# Tuning a minibinder against a GNAT family acetyltransferase

The surface covered by this binder ran across short helical segments, their neighbouring loops and a stretch of β-strand, mixing hydrophobic side chains with charged ones and exposed backbone. It belonged to a GNAT family acetyltransferase from Lachnospiraceae. All structures and outcomes here were predicted by computer, not measured experimentally.

Target sequence: MIRKEEISYNFIQKEPQTGSYQGMRYYLTKKGDQLSATVYPDKFCYVKTPEEQKVTREFPNTPESMPELIRWLNEQHEKGRY

Starting minibinder, 81 residues: GEYYLEPDDDGIRYVKPVDESGEPRVVIFREKDRLLVRVGDESVFAPAKSPRIRRMLEDALRRYEPPEEVREIIRRILSRQ

Modelled complex:
């Protein structure tokens, strides 16, 4: 599973954080007062991945959102076809 | 443009050479004893002395022919391992 120690809230404030877990890739970015988390198949990079293959959820942009964001990533991996 | 944070800062360290698409090829970010290293579309956030971080930094030197300033930052980090 994706662990909280693998993701940096502070880095996301400056740059998108990308990563992968067992066939699922994720792209975590700040959009103003929101955090945006996108998951997609581990085949192409974020930019090259067709939008219909991306699943996105937004969270309030605060450190307190990180547990739910990470839980959501793991839920997407568990229920998705990765 | 490129942004390079001084490698001796205890805070955020940031090496960002810009490729032809405007995306950074190498990003290095320090948070306490951990580093986030991104090379292309791959990234690792792990303890600075971990084998995963070493491998990523060595890949950055090998794969991208980074500018001398970036290479010196990477070598300095590797020398602390």
């Amino acid at each position: 599973m994706i662990r909280k120690e693998e993701i940096s809230y502070n880095f996301i404030q400056k740059e998108p954080q990308t990563g992968s877990y067992q066939g699922m890739r994720y792209y975590l970015t700040k959009k103003g007062d929101q955090l945006s988390a996108t998951v997609y198949p581990d085949k192409f990079c974020y930019v090259k991945t067709p939008e219909e293959q991306k699943v996105t959820r937004e969270f309030p942009n605060t450190p307190e959102s990180m547990p739910e964001l990470i839980r959501w990533l793991n839920e997407q991996h568990e229920k998705g076809r990765y | 443009g490129e942004y390079y944070l001084e490698p001796d800062d205890d805070g955020i360290r940031y090496v960002k050479p810009v490729d032809e698409s405007g995306e950074p090829r190498v990003v290095i970010f320090r948070e306490k004893d951990r580093l986030l290293v991104r090379v292309g579309d791959e990234s690792v956030f792990a303890p600075a002395k971990s084998p995963r971080i070493r491998r990523m930094l060595e890949d950055a030197l090998r794969r991208y022919e980074p500018p001398e300033e970036v290479r010196e930052i990477i070598r300095r980090i590797l020398s602390r391992q």

The binder met the target mainly through its β-strands. Its V27, F29 and L36 gathered around target F11, while its Y14 and K16 lay against target E15. Binder E31 hydrogen-bonded to target S8 and N10, and binder F45 rested on target E6, I7 and S8. Binder E42 formed a salt bridge with target R25.

Each variant was compared with the baseline, meaning the best design up to that point.

## E42D and R52S

Together, E42D and R52S pushed predicted binding upward, and this variant became the baseline. On the binder's fifth strand, the shorter aspartate kept the salt bridge to target R25, and neighbouring S43 gained a backbone-to-backbone hydrogen bond with target T18. Position 52, in the first helix, had no lasting target contact in either form. A shorter acid may have let the strands sit closer, but the two substitutions were not separated here.

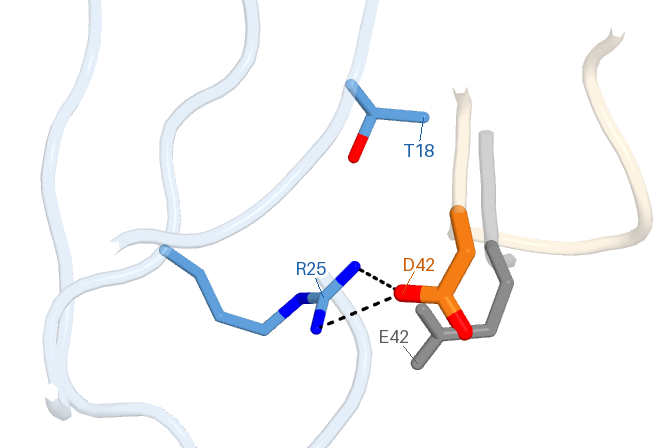
Binder E42D beside target T18 and R25, with the old side chain gray, the new one orange and target residues blue. Only one of the repeated predictions is pictured each time, with dashes for its possible hydrogen bonds; only those that persist from model to model count as bonds in the text.

## D8V and E31Q

The variant carrying D8V and E31Q was predicted to be a far weaker binder than the baseline. Binder position 8, on the first strand, stayed out of the interface. On the third strand, glutamine 31 kept the hydrogen bond to target S8 but lost the one to N10, and the backbone pairing of binder S43 with target T18 disappeared. A carboxylate may serve those two polar partners better, although D8V could also have contributed.

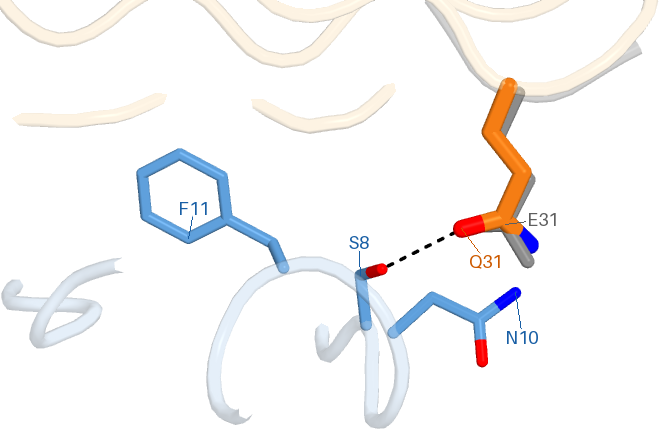
Binder E31Q with target S8, N10 and F11.

## S43G

S43G seemed not to matter for predicted binding, and the baseline kept its serine. Glycine on the fifth strand gave up the hydrogen bonds to target T18 and only grazed T18 and G19. Binder D41 gained a hydrogen bond to the backbone of target Y46, which may have compensated.

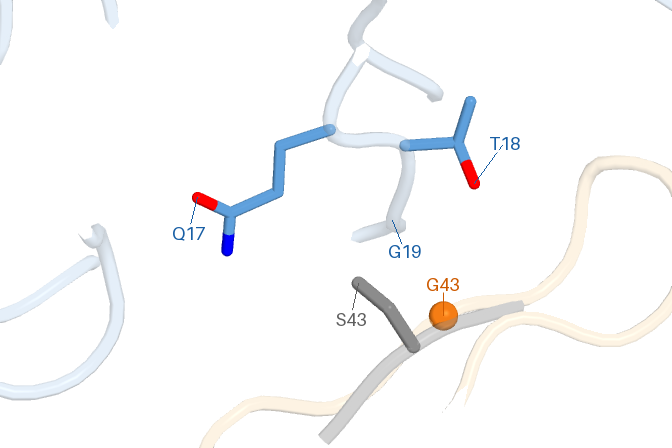
Binder S43G with target Q17, T18 and G19.

## D41N

Modelled binding by the D41N variant trailed that of the baseline. This loop residue kept its backbone hydrogen bonds to target T18 and R25 and still leaned on target C45, but binder S43 lost its backbone pairing with T18. Asparagine is nearly the same size as aspartate, which suggests that the missing charge mattered.

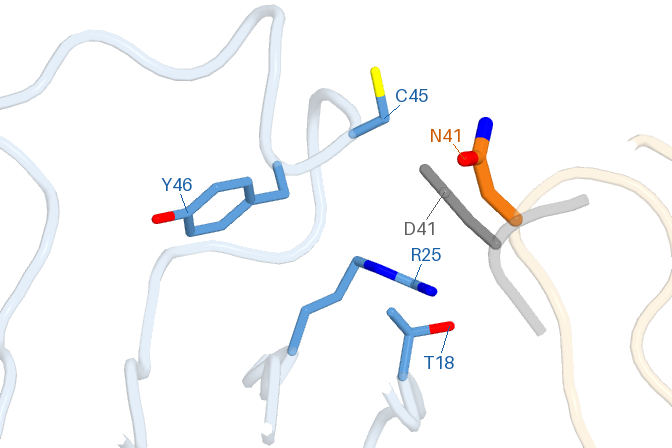
Binder D41N with target T18, R25, C45 and Y46.

## P17S

P17S pushed predicted binding sharply upward and was carried forward. Neither residue at this second-strand position made a persistent target contact, so the contacts did not explain the gain. Proline lacks a backbone NH and often distorts β-strands, so serine may have helped the strand that presented binder Y14 and K16.

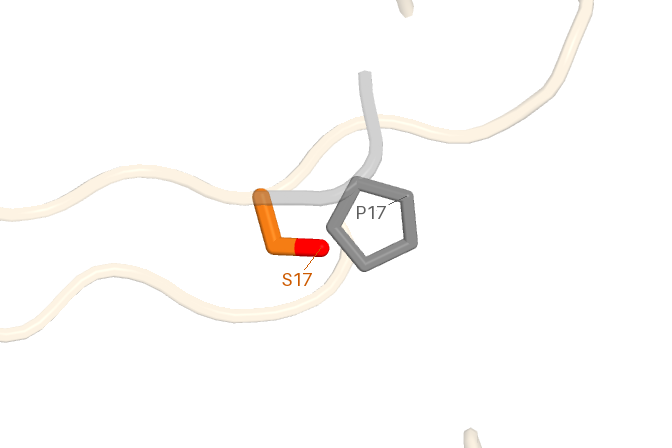
Binder P17S, with the old binder laid onto the new pose and no target residue near enough to draw.

## S52R and M56K

With S52R and M56K, the variant was expected to bind about as well as the baseline, and neither substitution was kept. Both sites lay in the first helix, without lasting target contacts. Since arginine returned at no evident cost, E42D looked the likelier source of the first gain, though M56K clouded that comparison.

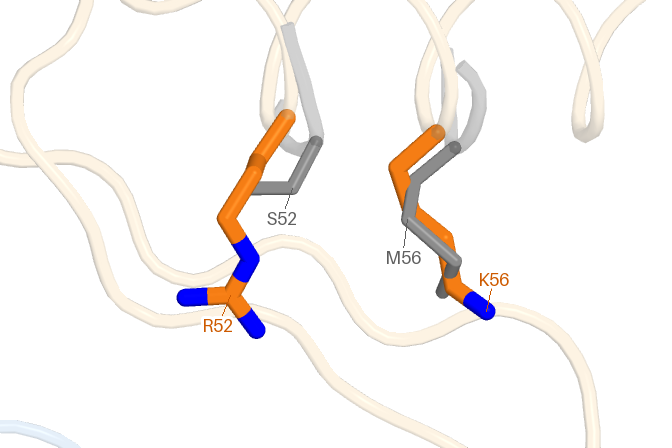
Binder S52R and M56K, with no target residue near enough to draw.

## D59E

D59E appeared to make little difference to computed binding and was left behind. It lengthened a first-helix side chain while preserving its charge, and neither acid engaged the target consistently.

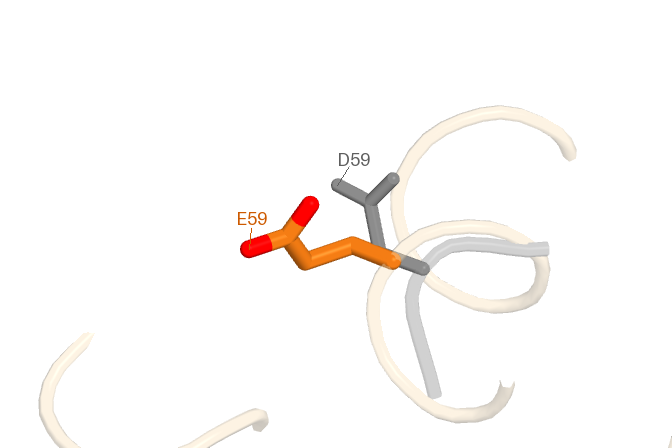
Binder D59E, with no target residue in drawing range.

## D42Y

Predicted binding by the D42Y variant fell far behind that of the baseline. Tyrosine lay against target R25 but could not form aspartate's salt bridge. Target T18 also lost its packing with binder R38 and its backbone pairing with binder S43. A bulky neutral ring was apparently a poor replacement for a compact negative charge.

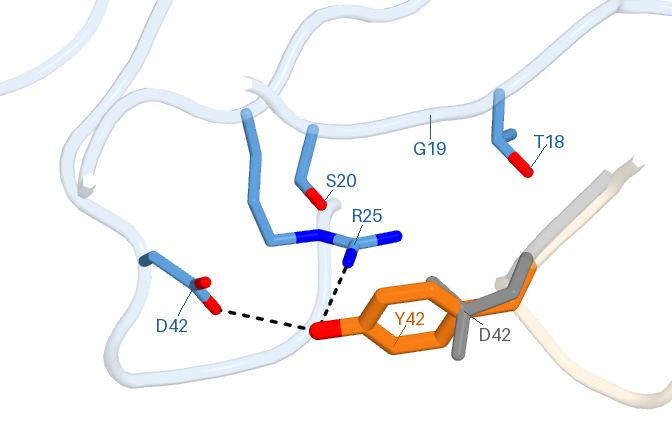
Binder D42Y with target T18, G19, S20, R25 and the target's own D42.

## K49R and M56K

Basically, K49R and M56K left predicted binding where it was, and the baseline stood. The first exchanged positive residues in a loop, and the second put a charge on the first helix. Neither site held a target contact before or after.

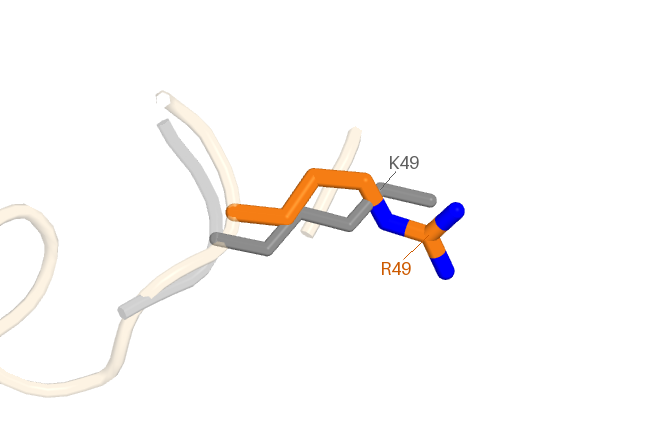
Binder K49R, with no target residue close enough to show.

## I12F and I73V

The I12F and I73V variant was modelled as roughly the baseline's equal in binding and was not adopted. Position 12 on the second strand grew and position 73 in the second helix shrank, but both remained hydrophobic and without sustained target contact.

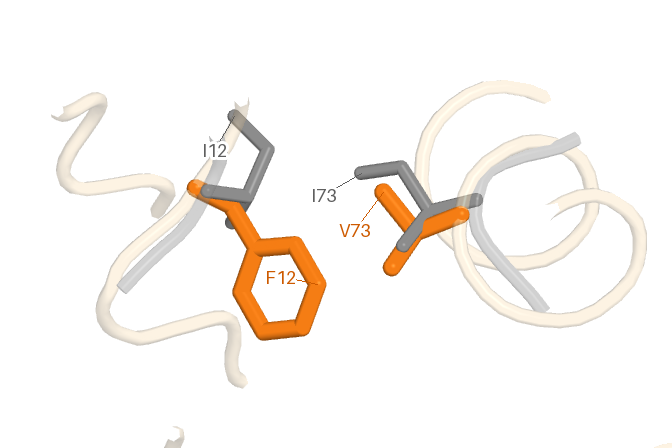
Binder I12F and I73V, with no target residue near enough to draw.

## D9E and V27I

D9E and V27I seemed to help predicted binding, and both entered the baseline. Loop position 9 stayed out of the interface. On the third strand, isoleucine 27 kept valine's contact with target F11 and also reached target E15. Its extra carbon plausibly filled spare room while retaining the β-branched shape that suits strands, although neither substitution was tested alone.

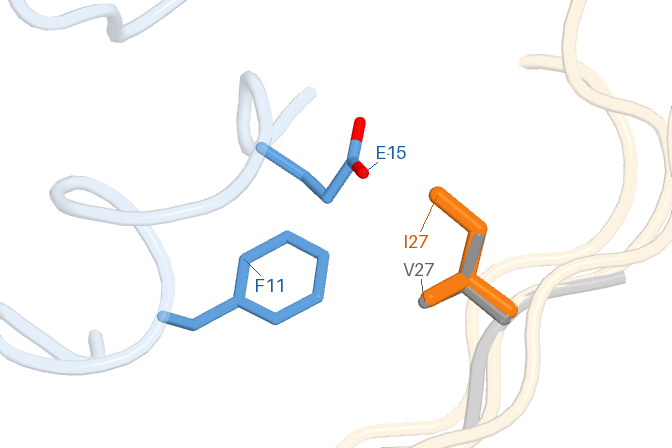
Binder V27I with target F11 and E15.

## I12N

Computed binding by the I12N variant fell short of the baseline's. Position 12 still had no regular target partner, yet the salt bridge between binder E6 and target K14 vanished. Given that phenylalanine had been tolerated, a hydrophobic residue here may support the binder's sheet and help position other side chains.

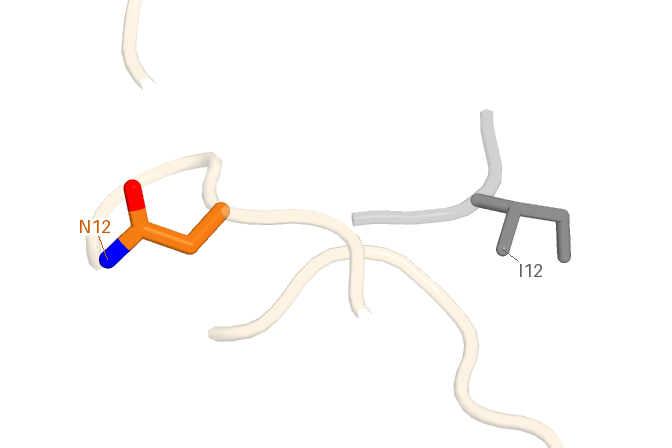
Binder I12N, with the old binder laid onto the new pose and no target residue in drawing range.

## E31L and S43T

E31L and S43T drove predicted binding steeply downward. Leucine could not make glutamate's hydrogen bonds and merely brushed target S8 and N10. Threonine 43 still bonded to the backbone of target T18 but lost the backbone-to-backbone link, and binder R38 lost its hydrogen bond to target P16. Both variants replacing E31 had now fared badly, pointing to its polar contacts, though each carried a second substitution.

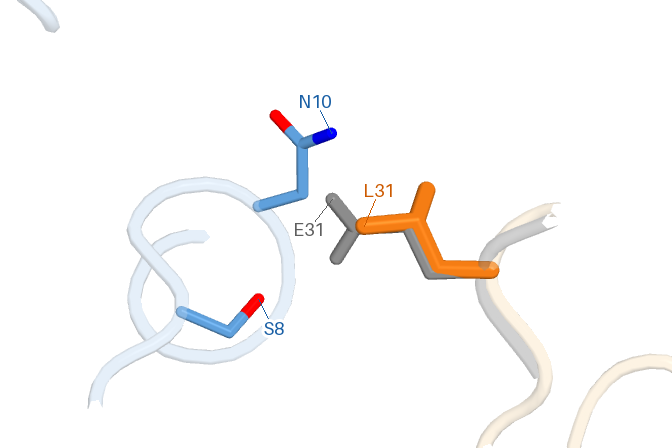
Binder E31L with target S8 and N10.

## E6Q and D41F

The E6Q and D41F variant was a weaker predicted binder than the baseline. On the binder's first strand, glutamine reduced the salt bridge with target K14 to a hydrogen bond. Phenylalanine 41 kept the backbone bond to target R25 and added packing against target C45, but binder R38 lost its bond to target P16, and binder S43 its backbone pairing with target T18. Removing either acid could have been responsible.

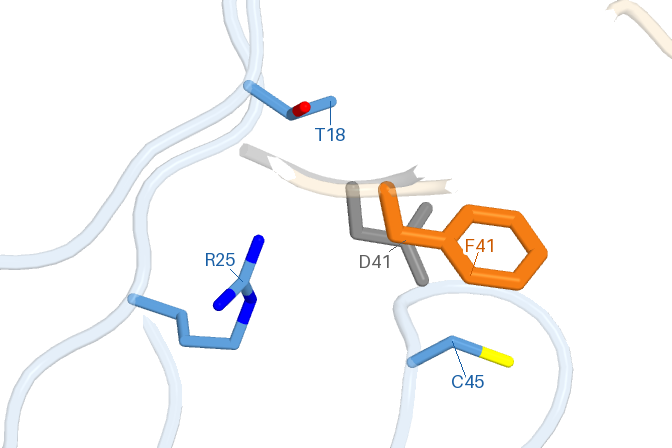
Binder D41F with target T18, R25 and C45.

## D41L

D41L appeared to hurt modelled binding. Leucine kept the backbone bond to target R25, added one to T18 and touched C45. As with phenylalanine, however, the binder lost the R38 bond to target P16 and the S43 backbone pairing with target T18. With an amide and two hydrophobic residues all in losing variants, this loop probably benefited from aspartate's charge or conformational preferences.

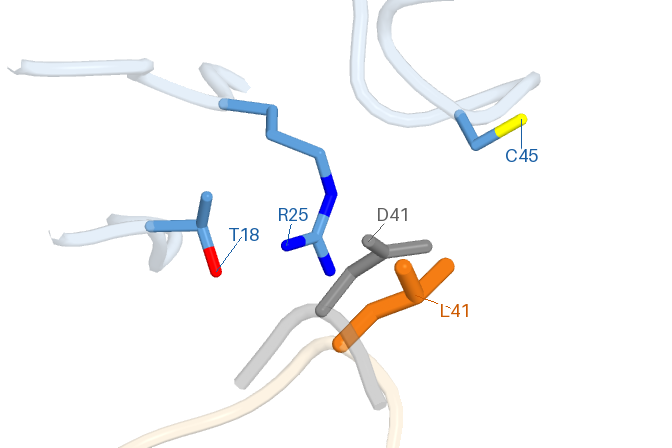
Binder D41L with target T18, R25 and C45.

## E6V and F45L

Predicted binding with E6V and F45L lagged behind the baseline. Valine abolished the salt bridge to target K14. On the fifth strand, leucine 45 reached target E6 but no longer I7 or S8, and binder E31 let go of target N10. New contacts from binder R38 to target F11 and binder S43 to target Q17 apparently did not make up the difference.

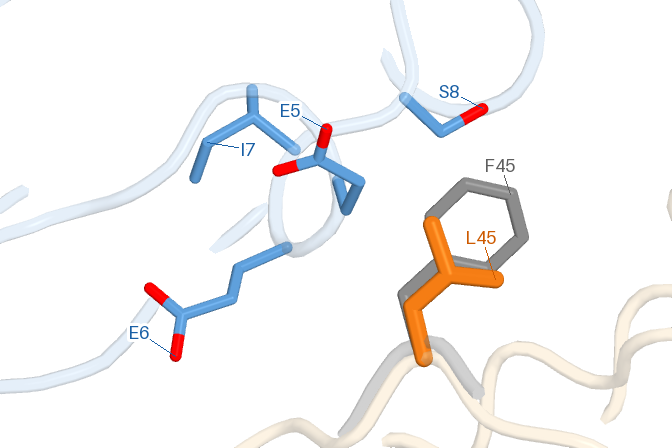
Binder F45L with target E5, E6, I7 and S8.

## D42V

D42V sent computed binding sharply downward. Valine lost the salt bridge to target R25 and only skimmed target T18, while the flanking binder residues lost backbone bonds, D41 to R25 and S43 to T18. Small and large neutral residues had both been costly here, which argued for the importance of the charge.

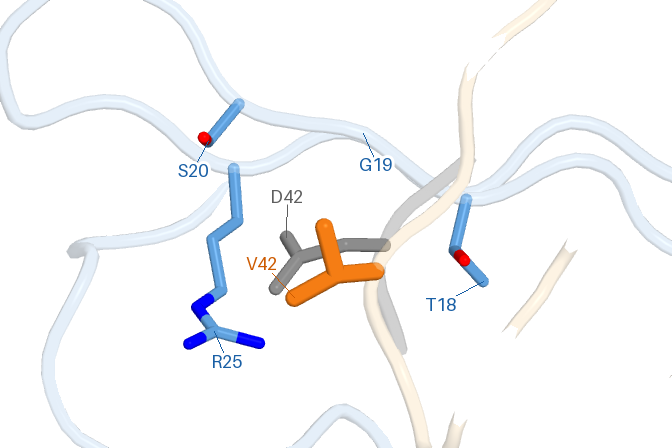
Binder D42V with target T18, G19, S20 and R25.

## L36H and F45N

The L36H and F45N variant was expected to bind far more weakly than the baseline. Histidine 36, on the fourth strand, still sat against target F11 and Q17. Asparagine 45 kept contact with target E6 and bonded to the backbone of E5, but lost I7 and S8. Binder S43 also lost its backbone pairing with target T18. Burying polar groups where hydrophobic ones had been was a likely cost at either site.

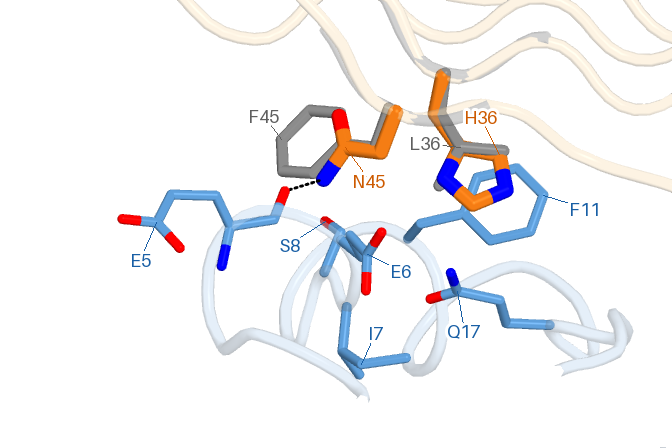
Binder F45N and L36H with target E5, E6, I7, S8, F11 and Q17.

## E6D and F45H

E6D and F45H seemed to weaken predicted binding. Aspartate preserved the salt bridge with target K14. Histidine touched target E6 and S8 and bonded to the backbone of E5, but missed I7, and binder E31 stopped packing against target N10. The surviving salt bridge made F45H the likelier cause, though it was not isolated.

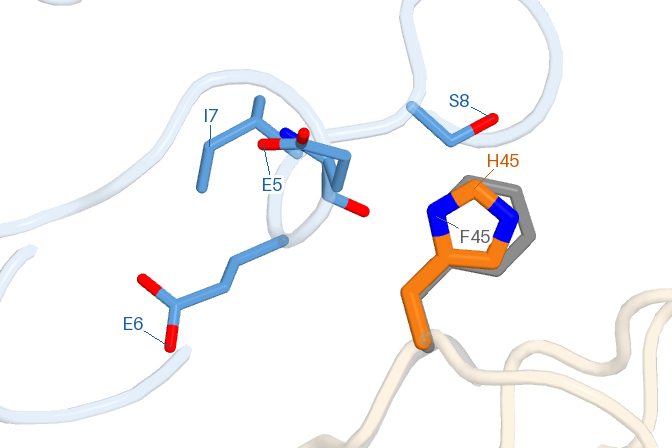
Binder F45H with target E5, E6, I7 and S8.

## The resulting design

The best design was the baseline established by D9E and V27I, which also carried P17S, E42D and R52S. Its predicted binding was far better than that of the starting design, and its interface was modelled with confidence.

Final sequence: GEYYLEPDEDGIRYVKSVDESGEPRVIIFREKDRLLVRVGDDSVFAPAKSPSIRRMLEDALRRYEPPEEVREIIRRILSRQ

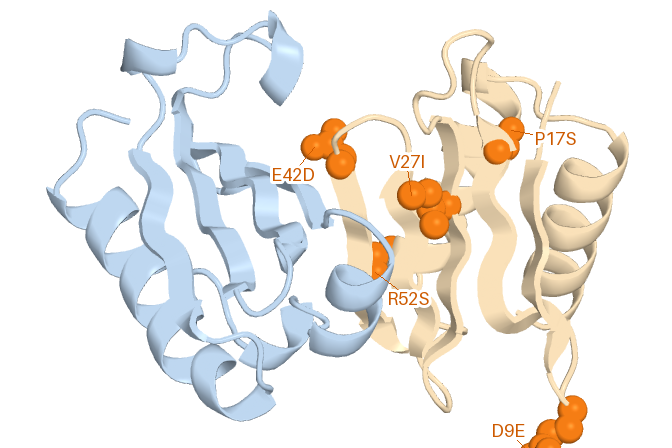
The whole final complex, with the target pale blue, the binder pale orange and side chains that differ from the start as orange spheres.

## What this target wants from a binder

The predictions favored a sheet with a hydrophobic centre and well-placed acids around it. Binder I27, F29 and L36 covered target F11, while binder Y14 and K16 met target E15. Phenylalanine suited binder position 45, where leucine, asparagine and histidine all lost target I7, though always alongside another substitution.

The clearest preference was for an acid at binder position 42, facing target R25, with aspartate in the best design. The predictions also favored aspartate at 41 and, on evidence from paired substitutions, glutamate at 31 for target S8 and N10 and perhaps an acid at 6 for target K14. Backbone pairing between binder S43 and target T18 disappeared in many losing variants, but glycine shed it without evident penalty.

Behind the interface, the models preferred serine over proline at binder position 17 and a hydrophobic residue at 12, and seemed largely indifferent to the helix substitutions tried. They argued against neutralizing the interface acids, even in exchange for added packing, and against making the hydrophobic contacts polar.